# Nanobody recognition of a mixed surface on HslO

The site on the Pseudomonas Hsp33 family chaperone HslO posed a problem of mixed chemistry. Its helices, strands and loops placed aliphatic and aromatic side chains near amides and charged groups. Burying a hydrophobic group is generally favorable, whereas taking water from a polar one carries a cost unless a new partner replaces it.

Target sequence: MTDLPDTDYTQRFIFDDSDTRGELVALERSYAEVLAKHPYPEPVAQLLGELMAAASLLVGTLKFDGLLILQARSEGPIPLLMIECSSEREIRGLARYNADQIAADATLADLMPGGDLTLTVDPTIGQRYQGIVDLDGETLSECFTNYFVMSQQVGTRFKLFADGRRARGMLLQQLPADRLKDEEERAASWQHVTALASTLTADELLSLDNETVLHRLYH

Starting nanobody (VHH): EVQLVESGGGLVQAGGSLRLSCAASGFSISVQTMTWYRQAPGKEREWVAAITHKGKTTYADSVKGRFTISRDNSKNTVYLQMNSLKPEDTAVYYCNVFLLLLEGGPQDYWGQGTQVTVSS

Structures and outcomes alike were computed rather than measured, with each change in binding reflecting how a structure prediction model rated the interface. Each step edited the baseline, the best design up to that point. Numbering is sequential along each chain and follows no antibody scheme.

## The target's strand surface

Step 1, p.His53Tyr/p.Phe98Gln, was predicted to bind better than the starting nanobody, which could not be placed reliably on the target. In the new complex, Tyr53 of the binder's CDR2 loop hydrogen-bonded to target Asp116 and rested against Ile132, while Gln98 of CDR3 lay against target Tyr129. Tyrosine plausibly suited its surroundings by offering a ring to the aliphatic neighbor and a hydroxyl to the acid. Neither edit could be credited alone, and both entered the baseline.

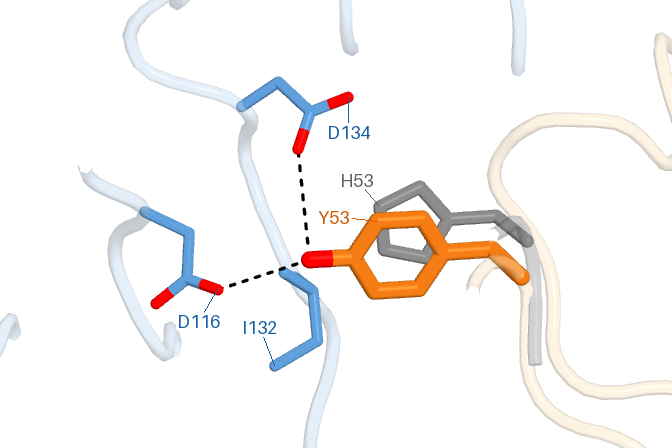
The p.His53Tyr edit, with the old side chain in gray, the new one in orange, and target Asp116, Ile132 and Asp134 in blue. Only one of the repeated predictions is pictured each time, with dashes for its possible hydrogen bonds; the description keeps to bonds found in a majority of the models.

## CDR3 and the hydrophobic patch

In step 2, p.Leu100Asp/p.Gly104Asn was predicted to bind far worse. Binder Leu100 had nestled among target Leu62, Leu119, Val121, Tyr129 and Phe148, with its backbone hydrogen-bonded to Gln152, whereas binder Gly104 had only grazed Leu62. The variant had no dependable binding geometry and was discarded. The cost of burying a carboxylate in this hydrophobic patch was a likely cause, although the lost glycine may have contributed.

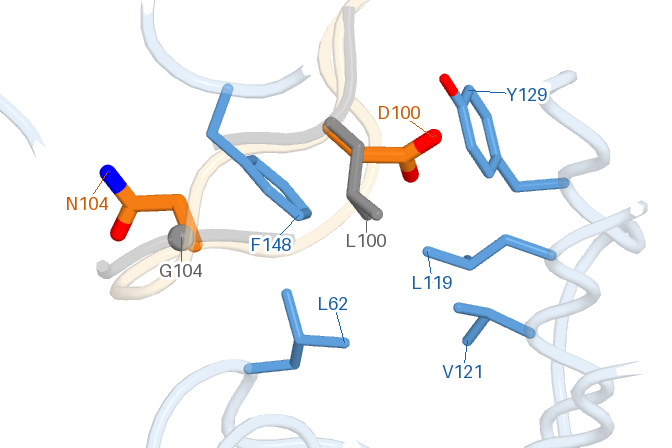
The p.Leu100Asp/p.Gly104Asn variant laid onto the baseline's pose, beside target Leu62, Leu119, Val121, Tyr129 and Phe148.

Step 3 introduced p.Leu100Tyr/p.Gly105Ile, and this variant too was predicted to bind far worse. No convincing complex formed, so the baseline stood. Tyrosine may have been too long and rigid for the space that leucine filled. Binder Gly105 had scarcely reached target Leu62, but replacing it with a branched residue could have restricted the loop's shape.

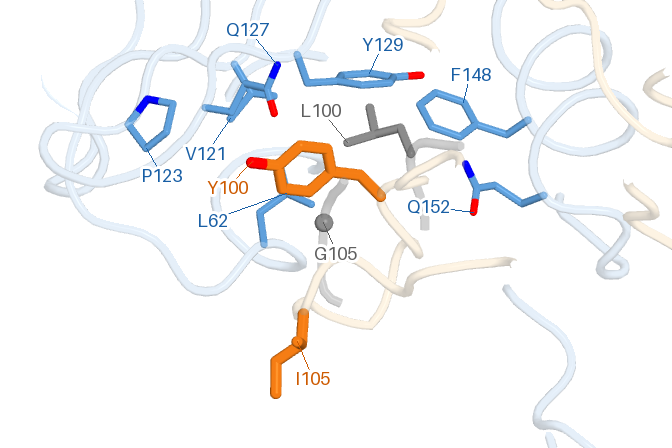
The p.Leu100Tyr/p.Gly105Ile edits, with target residues including Leu62, Val121, Tyr129 and Phe148.

The pair p.Leu101Gln/p.Pro106Ile, in step 4, was predicted to bind better. Binder Leu101 had merely brushed target Leu62 and Gln152, but glutamine hydrogen-bonded to Gln152 and Gln153. Binder Pro106 had leaned on target Tyr129, and isoleucine extended that contact to Val121 and Pro123. The backbone of binder Gly26 also gained a hydrogen bond to target Gln153. Each new side chain seemed to match its neighbors, amide with amides and hydrocarbon with hydrocarbon, and the pair was carried forward.

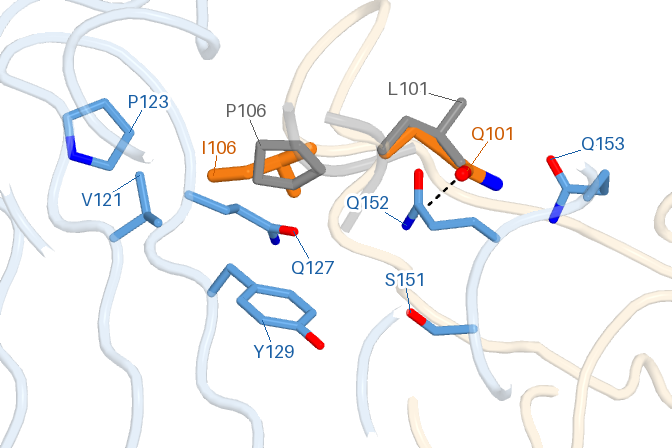
The p.Leu101Gln/p.Pro106Ile edits, with target residues including Val121, Pro123, Tyr129, Gln152 and Gln153.

## CDR2 and the flanks of the patch

Step 5, p.Tyr53Phe/p.Ile106Leu, gave a variant predicted to bind far worse. In the baseline, binder Tyr53 now lay against target Ile132 and Asp134, and binder Ile106 against Val121, Pro123 and Tyr129. Removing a hydroxyl and moving a methyl branch left the nanobody without a reliable placement, and neither edit was kept. Polarity at position 53 or shape at 106 may have mattered, but the contacts did not explain so large a loss.

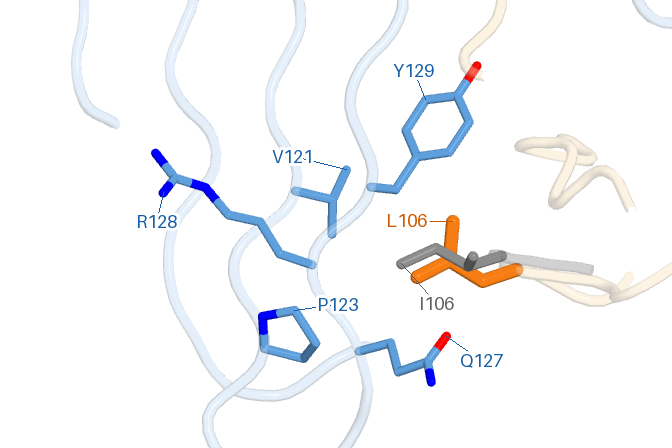
The p.Ile106Leu edit beside target Val121, Pro123, Gln127, Arg128 and Tyr129.

With p.Thr52Ala/p.Thr57Ala, in step 6, the nanobody was predicted to bind far better. Neither CDR2 position touched the target consistently before or after, so direct contacts offered no explanation. Trimming the branched threonines may have let the loop settle more favorably. This variant became the baseline.

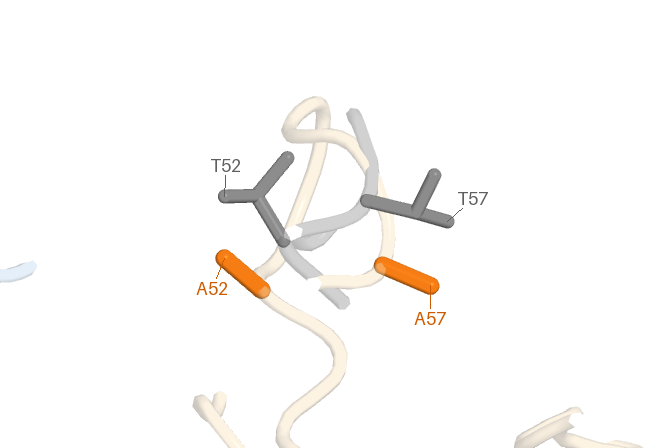
The p.Thr52Ala/p.Thr57Ala edits, with no target residue close enough to be drawn.

Step 7 combined p.Gln98Leu/p.Glu103Asn and was predicted to bind worse. Binder Gln98 had hydrogen-bonded to target Gln127 and lain against Tyr129, while leucine simply rested on Gln127. Binder Glu103 had formed a salt bridge with target Arg21, and neutral asparagine kept the contact without the charge pairing. Elsewhere, binder Val2, Phe27 and Gln101 lost their respective interactions with target Gln153, Ser151 and Gln152. The missing polar partnerships probably contributed, and the edits were dropped.

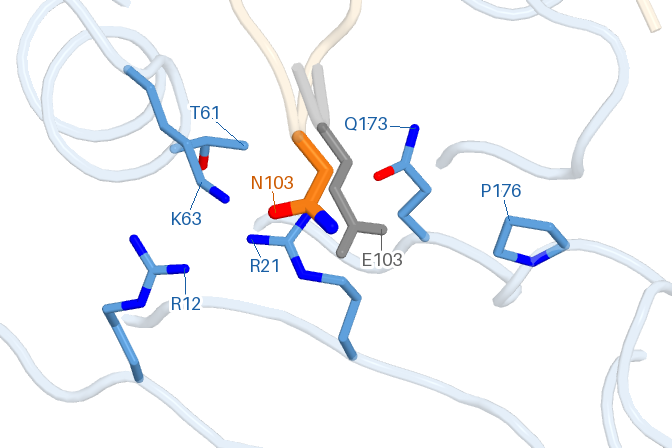
The p.Glu103Asn edit, with target residues including Arg12, Arg21, Lys63 and Gln173.

For step 8, p.Tyr53Phe/p.Leu100Ile, the prediction was far worse binding. Binder Phe53 lay along target Gln130, Gly131 and Ile132 but lacked the hydrogen bond that Tyr53 by then made to Asp134. Binder Ile100 stayed in the hydrophobic patch and kept the backbone bond to target Gln152, exchanging contact with Val121 for Leu119. Binder Val2, Gly26 and Phe27 lost their hold on target Ser151 and Gln153, suggesting that small local changes had shifted the wider interface. The baseline was retained.

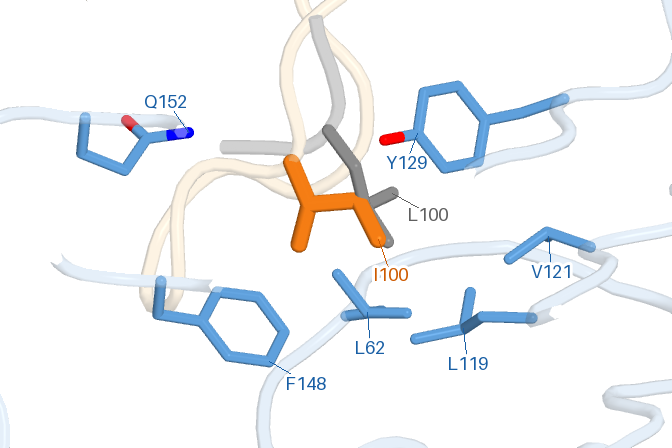
The p.Leu100Ile edit among target Leu62, Leu119, Val121, Tyr129, Phe148 and Gln152.

The variant of step 9, p.Leu100Asp/p.Ile106Asn, was likewise predicted to bind far worse. Both original side chains had covered target Val121 and Tyr129, and their polar replacements were presumably poor partners for that surface. No trustworthy arrangement emerged, and the variant was set aside.

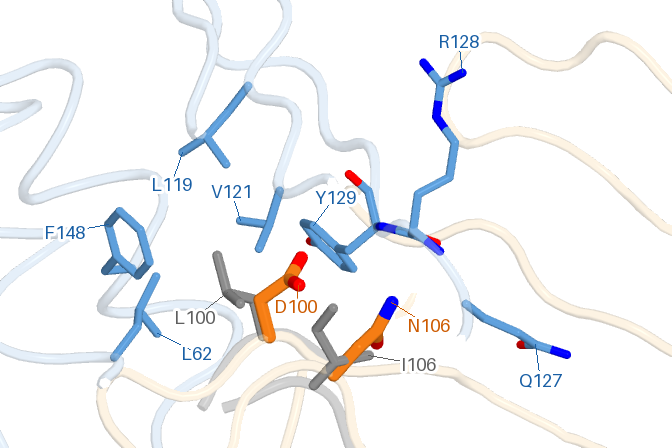
The p.Leu100Asp/p.Ile106Asn variant laid onto the baseline's pose, with target residues including Leu62, Val121, Tyr129 and Phe148.

## CDR3, CDR1 and the target around Gln152

Step 10, p.Glu103Thr/p.Asp108Leu, was predicted to bind worse and was not adopted. Binder Thr103 only skimmed target Arg21, Gln173 and Leu175, and binder position 108 remained at the fringe of target Gln127. Hydrogen bonds from binder Gly26 to target Gln153, and from binder Gln101 to Gln152 and Gln153, also disappeared. As in step 7, the decline accompanied loss of the Arg21 salt bridge, which supported a role for the acid without isolating it.

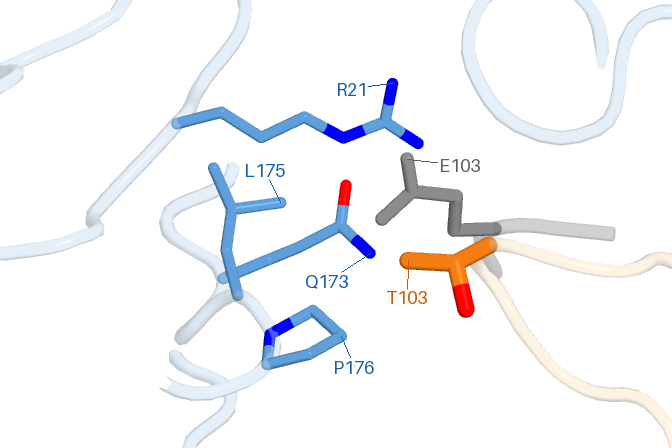
The p.Glu103Thr edit near target Arg21, Gln173, Leu175 and Pro176.

After p.Ser28Ala/p.Gly105Lys, in step 11, the design was predicted to bind far worse. Ser28 of the binder's CDR1 had rested on target Met150 and shared a backbone-to-backbone hydrogen bond with it. Alanine could in principle have kept that bond, yet the variant found no settled position and was rejected. Together with step 3, this suggested that binder Gly105 supplied needed flexibility or clearance, although a role for the serine remained possible.

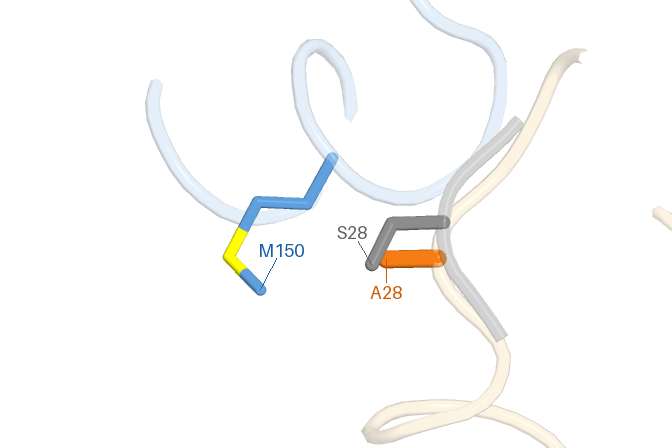
The p.Ser28Ala edit beside target Met150.

Step 12 brought p.Leu100Phe/p.Asp108Gly, which was predicted to bind far worse. The complex could no longer be modelled with confidence, and the baseline stayed. Since phenylalanine is hydrophobic, the result hinted that the patch around target Phe148 selected for shape as well. Binder Asp108 had hardly met target Gln127, but glycine there might have loosened CDR3.

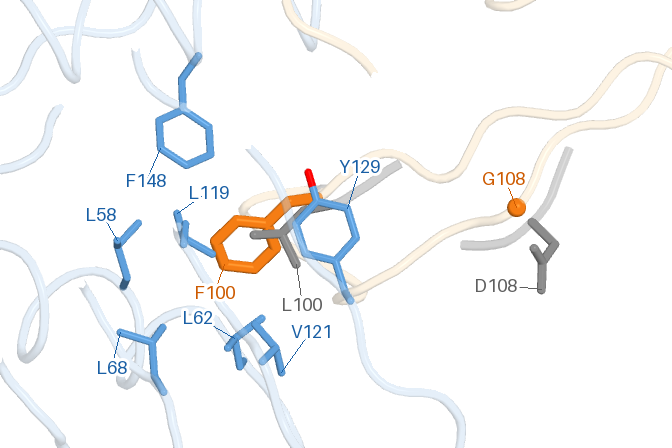
The p.Leu100Phe/p.Asp108Gly edits, with target residues including Leu58, Leu62, Val121, Tyr129 and Phe148.

In step 13, p.Tyr53Ile/p.Leu102Thr was predicted to bind far worse. Binder Leu102 had fitted against target Thr61, Phe148, Gln152, Leu171 and Gln173, with a backbone hydrogen bond to Gln152. The shorter, more polar threonine probably filled that space poorly, while isoleucine at binder position 53 had no side-chain donor for target Asp134. Either edit could have explained the lack of a credible complex, and neither was retained.

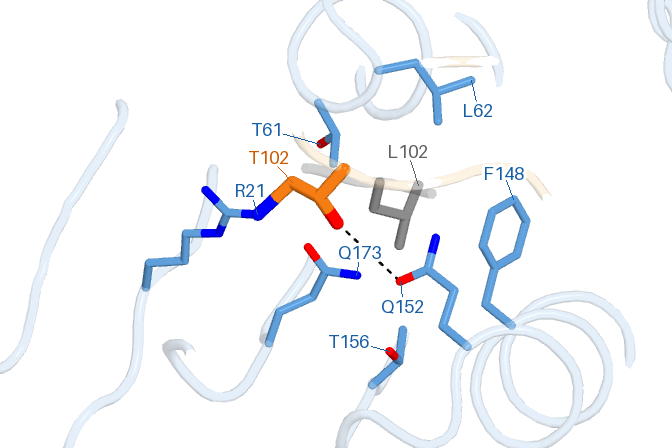
The p.Leu102Thr edit, with target residues including Thr61, Phe148, Gln152 and Gln173.

The edits of step 14, p.Ser28His/p.Gln101Lys, also left the nanobody predicted to bind far worse. Binder His28 preserved the packing and backbone bond with target Met150. Binder Lys101, however, lost the hydrogen bonds to target Gln152 and Gln153 and only glanced off Leu62 and Gln152, while binder Val2 parted from Gln153. The contacts thus pointed toward lysine, which can donate hydrogen bonds but cannot accept them as an amide does. The baseline was unchanged.

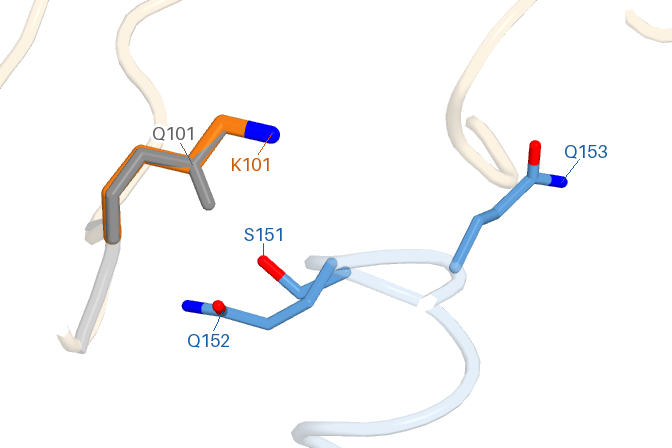
The p.Gln101Lys edit beside target Ser151, Gln152 and Gln153.

## Target Asp134 and Gln127

Step 15, p.Tyr53His/p.Gln98Lys, was predicted to bind about as well as the baseline and did not replace it. Binder His53 still touched target Ile132 and hydrogen-bonded to Asp134. Binder Lys98 reproduced glutamine's bond to target Gln127 and its contact with Tyr129. Both positions appeared to accept a substitute that performed the same chemical task.

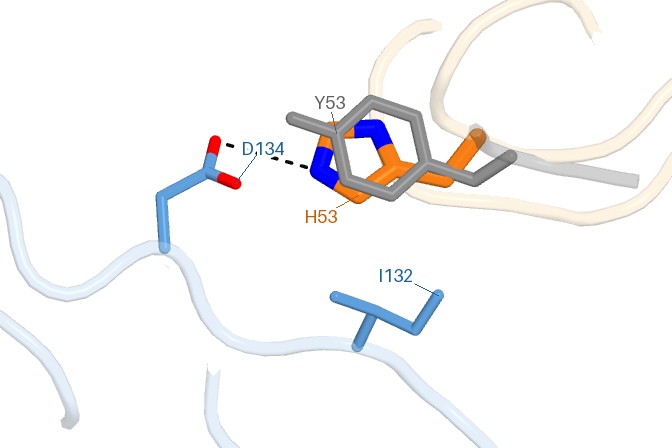
The p.Tyr53His edit beside target Ile132 and Asp134.

## The interface as a whole

The best design was the baseline established in step 6, carrying p.Thr52Ala/p.His53Tyr/p.Thr57Ala/p.Phe98Gln/p.Leu101Gln/p.Pro106Ile. It was predicted to bind far better than the starting nanobody, and its interface was modelled with confidence.

Final sequence: EVQLVESGGGLVQAGGSLRLSCAASGFSISVQTMTWYRQAPGKEREWVAAIAYKGKATYADSVKGRFTISRDNSKNTVYLQMNSLKPEDTAVYYCNVQLLQLEGGIQDYWGQGTQVTVSS

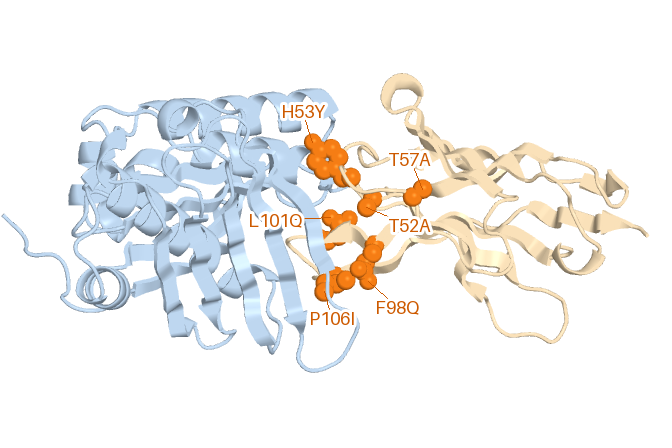
The whole final complex, with the target in pale blue, the binder in pale orange and the side chains that differ from the start as orange spheres.

The predictions favored an aliphatic core in CDR3, with Leu100 against target Leu62, Val121, Tyr129 and Phe148, binder Leu102 beside Phe148 and Leu171, and binder Ile106 over Val121, Pro123 and Tyr129. Around it they favored matched polar groups on the binder: an amide at 101 for target Gln152 and Gln153, an acid at 103 for Arg21, and a long hydrogen-bonding side chain at 98 for Gln127.

In CDR2, the preference was for a hydrogen-bonding ring at 53 and alanines at 52 and 57, with binder Lys54 forming salt bridges to target Asp116 and Asp134. Binder Val2, Gly26, Phe27, Ser28 and Val31 completed the interface along the target's stretch from Tyr147 to Gln153.

Because edits came in pairs, these individual preferences remained inferences. Within that limit, the predictions argued against charged, aromatic or differently branched residues at binder position 100, polar residues at 102 or 106, and purely nonpolar ones at 53. They also disfavored lysine at 101, loss of the charge at 103, and a bulky side chain in place of Gly105.